Engineer: What is the starting design, and how does it sit on the target?

The target is the acyl-coenzyme A thioesterase PaaI from Burkholderiaceae: MSRDATDLERELRVESQFCLDNGFALVDAGDGTAVLACDVLERHTNRHGNAHGGLVAALLDTAMGVATRASGAFDNLGTASLTINYLRPARGRITAHARVRRSGRTLAFCEAELLDAEGRPLATASAVFAVATRSASPPA

The starting minibinder, 84 residues long: SLYERAAELAREFMRERGVDLYDAQITPVVVPADGELVSLMTARVLSADGDIYYLAFKVLPGDELQLATGDDFDDPDSARTRAR

The predicted pose of the binder on its target:
């Protein structure tokens, strides 16, 4: 079954307008996983035509944040820590593949990998997110 | 330092389970929990076998560290990344 494009677009808009303005597209989301894509455009690049490290970081961070939300029971309260290893320059169509590795009541540990169109690794990331379980609100 | 204390506790945790520690990345975080801010030392631990484990230690008064387990996390072994 293909993902409903309206649901995917709403999920990205709920995450941030920054993601939509930079053309981040949700390709897939599963139980604790997410794949986001971006076409690197001139406005994303340095003078050498390579994506700015901040764009790479934003795509990886967003993918891991979406993966956390896709695990079902958590509100994502924001990134507490983000570490990125830049392996190769990023150009053209790139995809971030994210997975929640461990989660609990207050933290989620996530990993992600950025790939080019040929599946070559461009960067890796690890993150800690602050989370909260969805049953925190008392009944009226 | 809290970094050294957290690294020692991570090493002890892994050793008790028969896992040789290769390296640990220790990262302090502050997160909300139950309407308050909680300080933790997180550890991303690489075992000698290439598996990755994730630990967190609550920072208590007097800079004492307490492993976050039970309600906070699944079994650490269930989160490891398998080598192929």
């Amino acid at each position: 079954m293909s993902r409903d494009a309206t649901d995917l677009e709403r999920e990205l808009r709920v995450e941030s307008q920054f993601c939509l303005d930079n053309g981040f597209a949700l390709v897939d989301a599963g139980d604790g996983t997410a794949v986001l894509a971006c076409d690197v455009l001139e406005r994303h690049t340095n003078r050498h035509g390579n994506a700015h490290g901040g764009l790479v970081a934003a795509l990886l961070d967003t993918a891991m944040g979406v993966a956390t939300r896709a695990s079902g029971a958590f509100d994502n309260l924001g990134t507490a820590s983000l570490t990125i290893n830049y392996l190769r320059p990023a150009r053209g169509r790139i995809t971030a593949h994210a997975r929640v590795r461990r989660s609990g009541r207050t933290l989620a540990f996530c990993e992600a990998e950025l790939l080019d169109a040929e599946g070559r690794p461009l960067a890796t990331a690890s993150a800690v997110f602050a989370v909260a379980t969805r049953s925190a609100s008392p009944p009226a | 330092s809290l970094y050294e204390r957290a690294a020692e506790l991570a090493r002890e945790f892994m050793r008790e389970r028969g896992v040789d520690l290769y390296d640990a990345q220790i990262t302090p975080v502050v997160v909300p929990a139950d309407g308050e801010l909680v300080s933790l030392m997180t550890a991303r631990v690489l075992s000698a076998d290439g598996d990755i484990y994730y630990l967190a230690f609550k920072v208590l008064p007097g800079d004492e560290l307490q492993l976050a387990t039970g309600d906070d996390f699944d079994d650490p072994d269930s989160a490891r990344t398998r080598a192929r």

Analyst: Its strands lie against the target's strands. Binder Val29 and Val31 cover target Ala80, Val128, Leu107 and Ala130, while binder Thr42, Tyr54 and Phe73 gather around target Phe109. Binder Asp34 and Arg44 form salt bridges with target Arg105 and Glu111, respectively. All structures and binding changes here are computed predictions, unconfirmed by measurement.

Engineer: The first step mutates Leu40 to Phe, in the binder's second strand. What happens?

Analyst: Predicted affinity increases, and this becomes the running best. The leucine only grazes target Leu107, whereas the ring packs against it, probably filling spare room with nonpolar surface. Binder Asp71 also gains packing and a backbone hydrogen bond with target Arg105, though binder Ala33 leaves target Thr106.

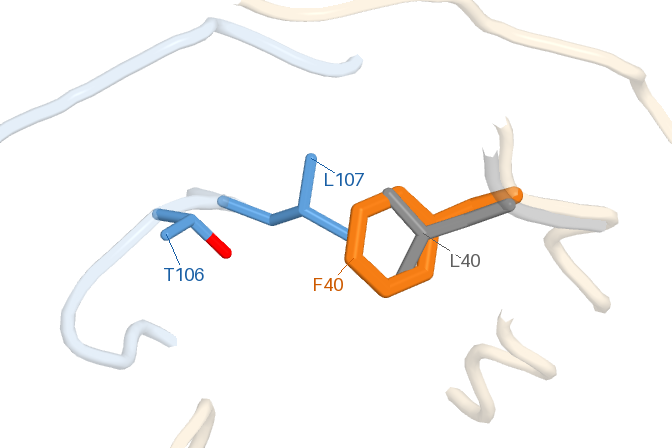
Leu40 to Phe near target Thr106 and Leu107, with the old side chain gray, the new one orange and target residues blue. Here and below, any dashes link polar atoms that lie close in one sampled model; the discussion ignores those that don't recur across predictions.

Engineer: What about Leu55 to Tyr, in the third strand?

Analyst: Predicted binding is about the same, so Leu55 stays. Either side chain only brushes target Arg102 and Phe109, and the added ring and hydroxyl find no firm partner there.

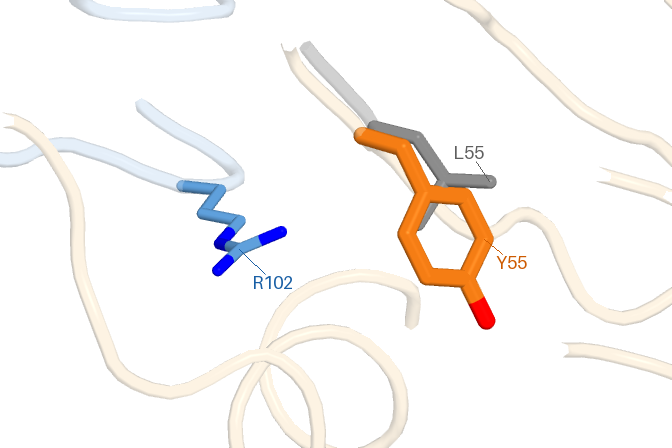
Leu55 to Tyr, with target Arg102.

Engineer: And Tyr54 to Met in that strand, with the loop mutations Asp71 to Leu and Arg82 to Ala?

Analyst: Predicted binding is far weaker, and the set is dropped. Methionine still lies against target Arg101, Phe109 and Glu111, but loses the tyrosine's hydrogen bonds to target Glu111 and Arg102. Leucine gives up the aspartate's salt bridge and backbone hydrogen bond to target Arg105, and alanine loses a faint touch on target Arg101. The lost polar pairings plausibly matter, but no single mutation can be blamed.

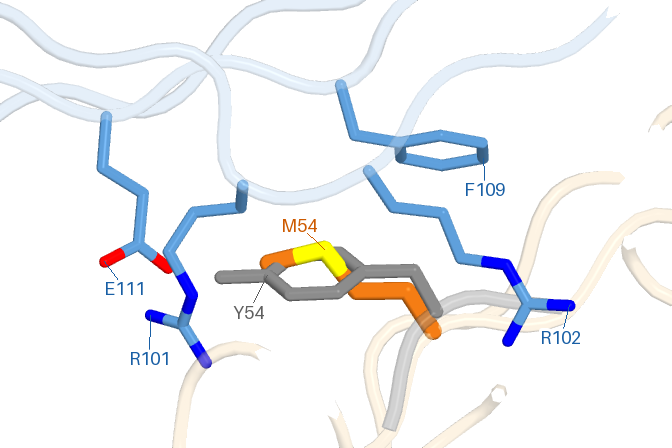
Tyr54 to Met, with target Arg101, Arg102, Phe109 and Glu111.

Engineer: How does Arg82 to Trp fare, near the binder's C-terminus?

Analyst: It is strongly disfavored by the calculation, and Arg82 stays. The variant has no reliable placement on the target. The arginine merely skims target Arg101, so its contacts don't explain an effect this large.

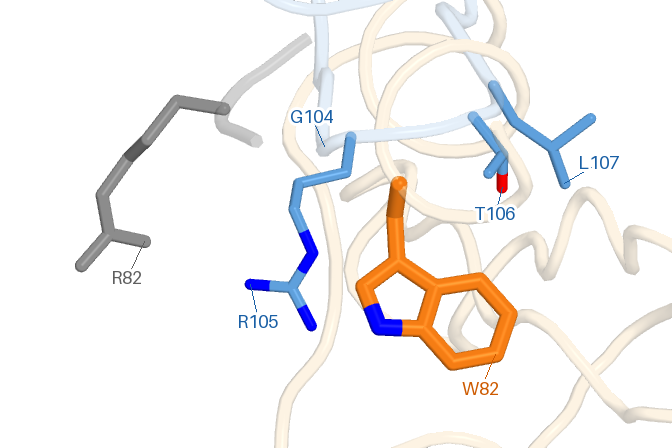
Arg82 to Trp, overlaid on the earlier design's pose, with target Gly104, Arg105, Thr106 and Leu107.

Engineer: What does Ala79 to Val do in the same loop?

Analyst: Predicted affinity is essentially unchanged, so the alanine remains. Valine packs more fully on target Arg102, but binder Asp75 loses its backbone hydrogen bond to that residue, and binder Asp71 stops packing on target Arg105. The gain and losses may cancel.

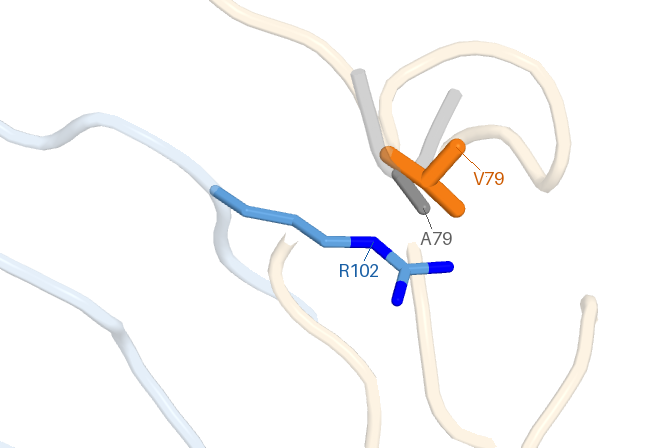
Ala79 to Val, with target Arg102.

Engineer: And its neighbor, Ser78 to Thr?

Analyst: The calculation is indifferent, and the running best stands. The serine's light touch on target Arg102 disappears, along with the same binder Asp71 and Asp75 contacts as in the previous step. That suggests these contacts contribute little.

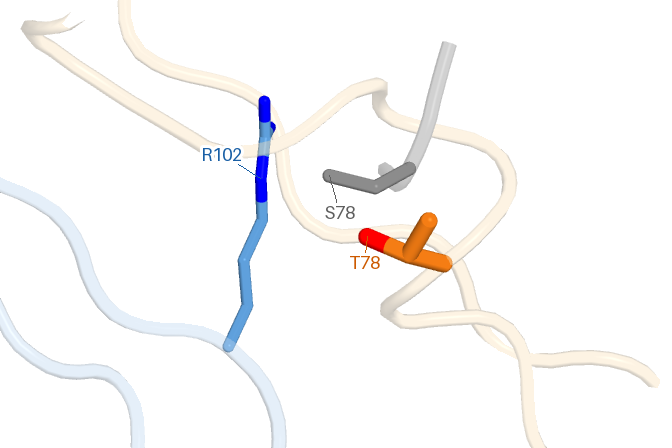
Ser78 to Thr, with target Arg102.

Engineer: What comes of Tyr54 to Thr?

Analyst: Predicted affinity decreases sharply, so the tyrosine stays. Threonine keeps contact with target Arg101 and Phe109 and the backbone hydrogen bond to target Arg102. It loses the packing on target Arg102 and Glu111, and the hydrogen bond to that glutamate. Binder Ile52 now meets target Arg101 without making up the difference. The site seems to need a broad ring with a polar tip.

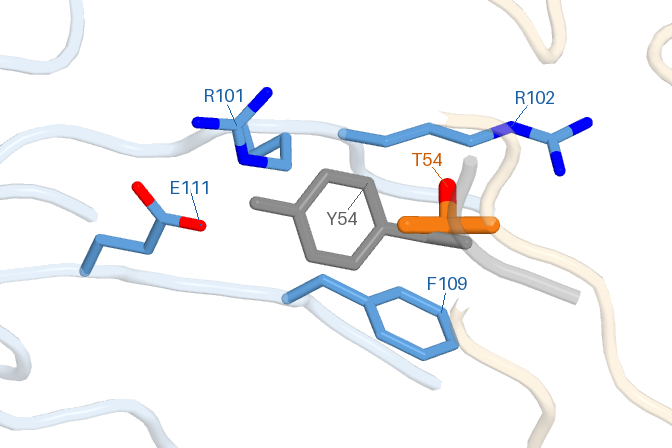
Tyr54 to Thr, with target Arg101, Arg102, Phe109 and Glu111.

Engineer: Suppose a step combines Val29 to Ile and Thr42 to Gln, in the strands, with Ala79 to Asp?

Analyst: That is computed to be highly unfavorable and is discarded. In the running best, the valine rests on target Ala80 and Val128, the threonine on target Phe109, and the alanine beside target Arg102. The variant yields no dependable pose. Larger side chains might crowd the facing strands, but the effects can't be separated.

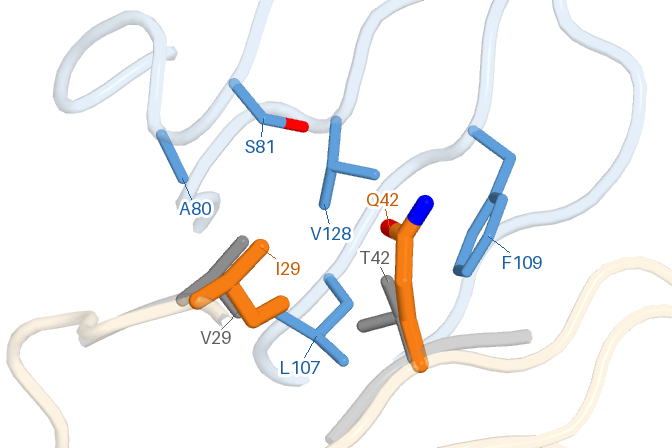
Val29 to Ile and Thr42 to Gln, with target Ala80, Ser81, Leu107, Phe109 and Val128.

Engineer: How about Ala56 to Leu, in the third strand?

Analyst: Predicted binding is weaker, and Ala56 is retained. Alanine lightly touches target Leu107 and Phe109, while leucine packs on target Leu107. However, binder Val29 comes off target Val128, and binder Asp71 loses its backbone hydrogen bond to target Arg105. The extra bulk may push the surfaces apart.

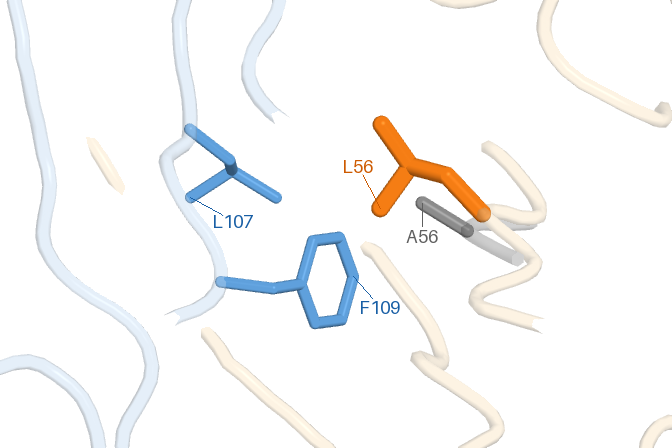
Ala56 to Leu, with target Leu107 and Phe109.

Engineer: And Ala10 to Val, in the binder's first helix?

Analyst: The calculation favors it, so it joins Phe40 in the running best. Neither side chain keeps contact with the target, and the binder's Asp71 packing and Asp75 hydrogen bond are lost again. The interface doesn't explain this gain; an effect within the binder's fold is only a guess.

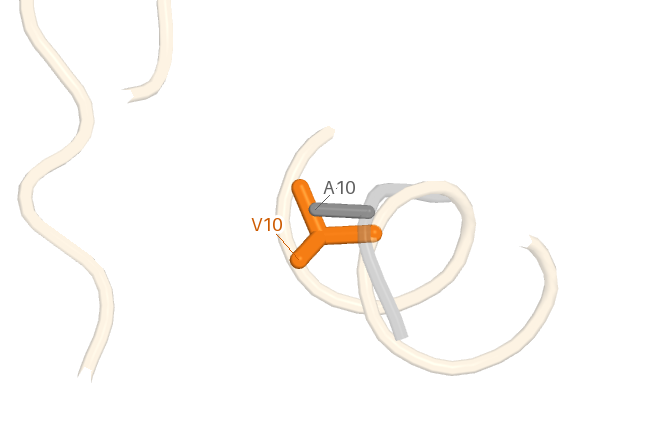
Ala10 to Val, with no target residue close enough to draw.

Engineer: What does Ser39 to Thr bring in the second strand?

Analyst: Predicted binding holds level, and the mutation is set aside. Threonine generally suits strands, but neither residue engages the target here.

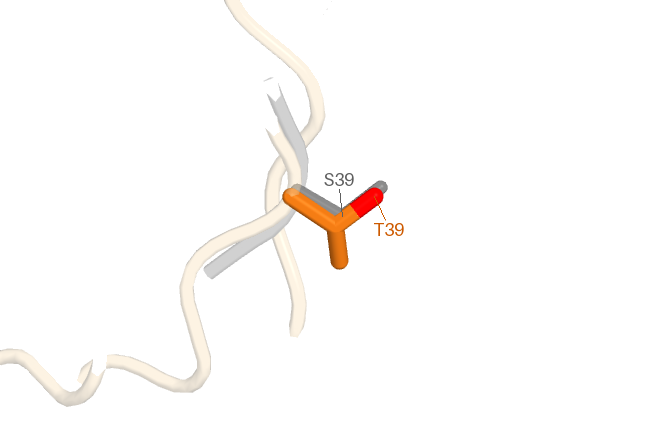
Ser39 to Thr, with no target residue in range.

Engineer: And Val30 to Thr, in the first strand?

Analyst: It is computed to be neutral, so Val30 remains. The swap adds a hydroxyl at similar size, at a position with no lasting target contact. Binder Asp75 regains its hydrogen bond to target Arg102, with no evident benefit.

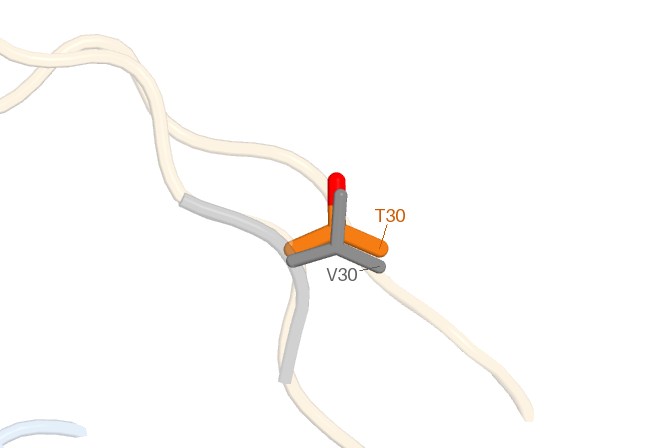
Val30 to Thr, with no target residue near enough to show.

Engineer: What does Arg82 to Trp do now that Val10 is present?

Analyst: Predicted affinity again decreases steeply, with no trustworthy pose, and the mutation is rejected. Here the arginine has no stable target contact at all. Tryptophan might disturb the binder's own loop, but the contacts leave the cause open.

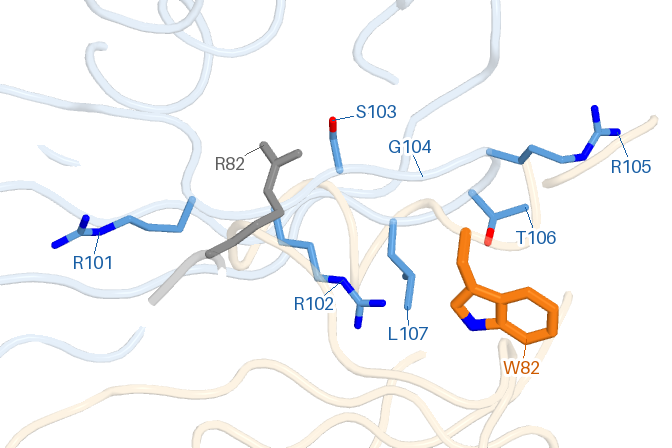
Arg82 to Trp, overlaid on the earlier design's pose, with target Arg101 through Leu107.

Engineer: How does Glu4 to Asp turn out, in the first helix?

Analyst: There is no appreciable change in predicted binding, so Glu4 stays. The side chain shortens but keeps its charge, and neither version engages the target.

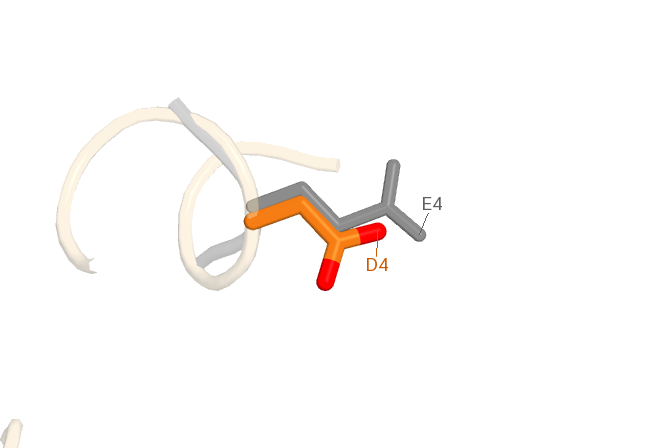
Glu4 to Asp, with no target residue close enough to appear.

Engineer: What about Ala56 to Phe, with Asp75 to Tyr and Arg84 to Glu in loop positions?

Analyst: The calculation strongly disfavors the combination, and it is dropped. The phenylalanine packs on target Leu107 and Phe109, the tyrosine settles on target Arg102, and position 84 stays out of contact. Binder Arg44 reaches target Phe109, but binder Thr42 and Phe73 both lose it. Crowding at position 56 would fit the leucine result, though this step doesn't isolate it.

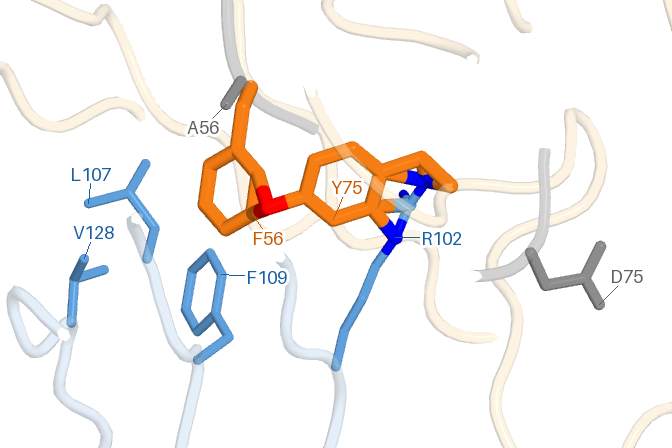
Ala56 to Phe and Asp75 to Tyr, with target Arg102, Leu107, Phe109 and Val128.

Engineer: And Ser39 to Thr and Met41 to Trp in the second strand, with Phe73 to Leu in the loop?

Analyst: Predicted binding is stronger, and all three enter the running best. Positions 39 and 41 stay off the target. Leucine keeps the ring's contacts with target Arg102, Ser103 and Phe109, and trades target Gly104 for Leu107. Binder Phe40 gains target Thr106, and binder Ala68 and Asp71 add backbone hydrogen bonds to target Arg102 and Arg105, respectively. The smaller side chain may let the loop settle closer, but the credit belongs to the set.

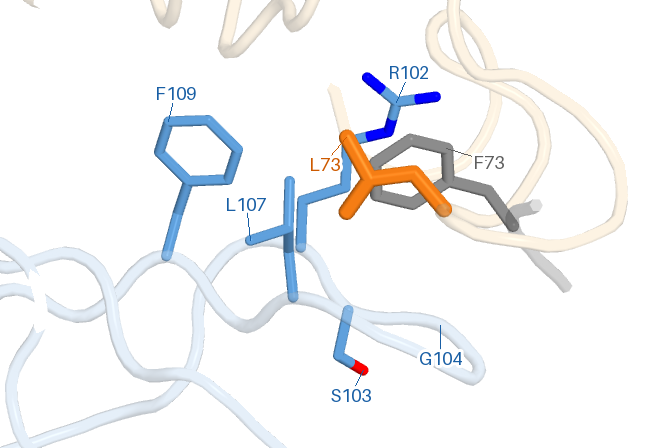
Phe73 to Leu, with target Arg102, Ser103, Gly104, Leu107 and Phe109.

Engineer: What follows from Tyr54 to Lys, with Asp72 to Asn and Asp75 to Gln in the loop?

Analyst: Predicted affinity decreases greatly, no credible pose emerges, and none is kept. In the running best, Tyr54 spans target Arg101, Arg102, Phe109 and Glu111, Asp72 pairs with the target backbone from Arg105 to Leu107, and Asp75 brushes target Arg102. Removing the ring and making the binder more positive beside these arginines could both contribute.

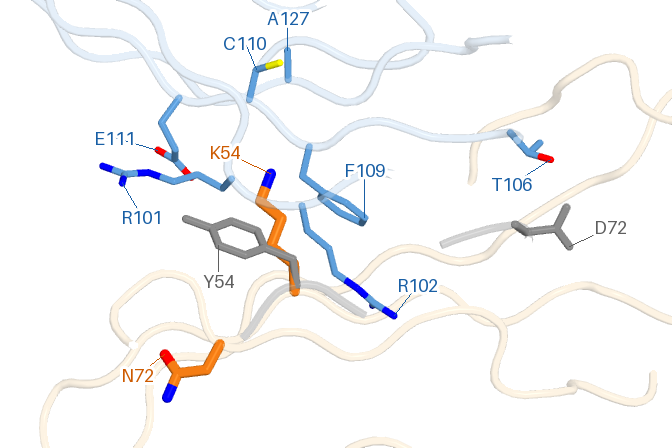
Tyr54 to Lys and Asp72 to Asn, overlaid on the earlier design's pose, with target residues including Arg101, Arg102, Thr106, Phe109 and Glu111.

Engineer: And Gln25 to Glu and Ala56 to Gln in the strands, with Asp34 to Asn in a loop?

Analyst: This is computed to be unfavorable, so the running best stands. Glutamate loses the hydrogen bond to target Thr83, and neutral asparagine loses the salt bridge to target Arg105. The new glutamine hydrogen-bonds to target Thr106 and packs on target Leu107, but binder Phe40 loses that leucine. Lost polar pairs and crowding are both plausible causes.

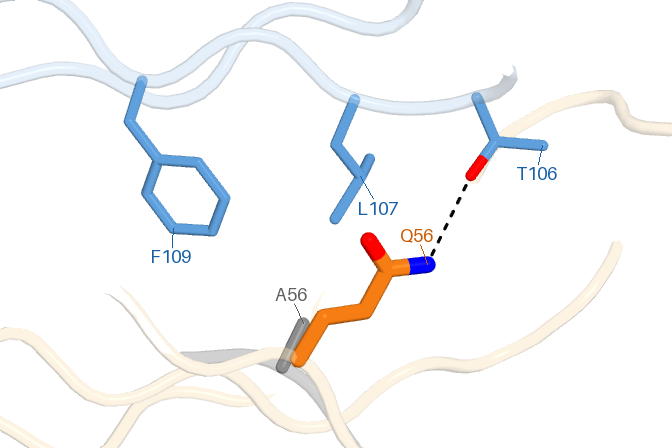
Ala56 to Gln, with target Thr106, Leu107 and Phe109.

Engineer: Which design is best overall?

Analyst: The one carrying Ala10 to Val, Ser39 to Thr, Leu40 to Phe, Met41 to Trp and Phe73 to Leu. Its predicted binding is far stronger than the start's, and its interface is modelled with confidence.

Its sequence: SLYERAAELVREFMRERGVDLYDAQITPVVVPADGELVTFWTARVLSADGDIYYLAFKVLPGDELQLATGDDLDDPDSARTRAR

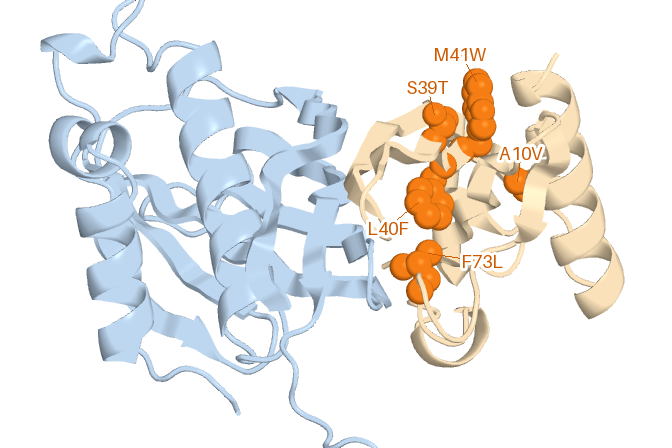
The final complex, with the target pale blue, the binder pale orange and side chains that differ from the start as orange spheres.

Engineer: So what does this target want from a binder?

Analyst: The predictions favor nonpolar cover over target Leu107 and Phe109, from binder Val31, Phe40, Thr42 and Leu73, with binder Val29 on target Ala80. They favor tyrosine at binder position 54, lying across target Arg101, Arg102 and Phe109 and hydrogen-bonding to target Glu111. Valine at binder position 10 is also favored, for unclear reasons.

Around that core, the favored design sets binder Asp34, Asp71 and Asp74 against target Arg105 and Arg102, binder Arg44 against target Glu111, and binder Gln25 against target Thr83. The binder's loop around Asp72 adds backbone pairing. Changes to these polar partners appear only in combinations, so their individual worth is uncertain.

The calculation disfavors replacing binder Tyr54, enlarging Ala56 or putting tryptophan at position 82. Added bulk appears useful where it fills spare room, as at position 40, and costly where it displaces existing contacts.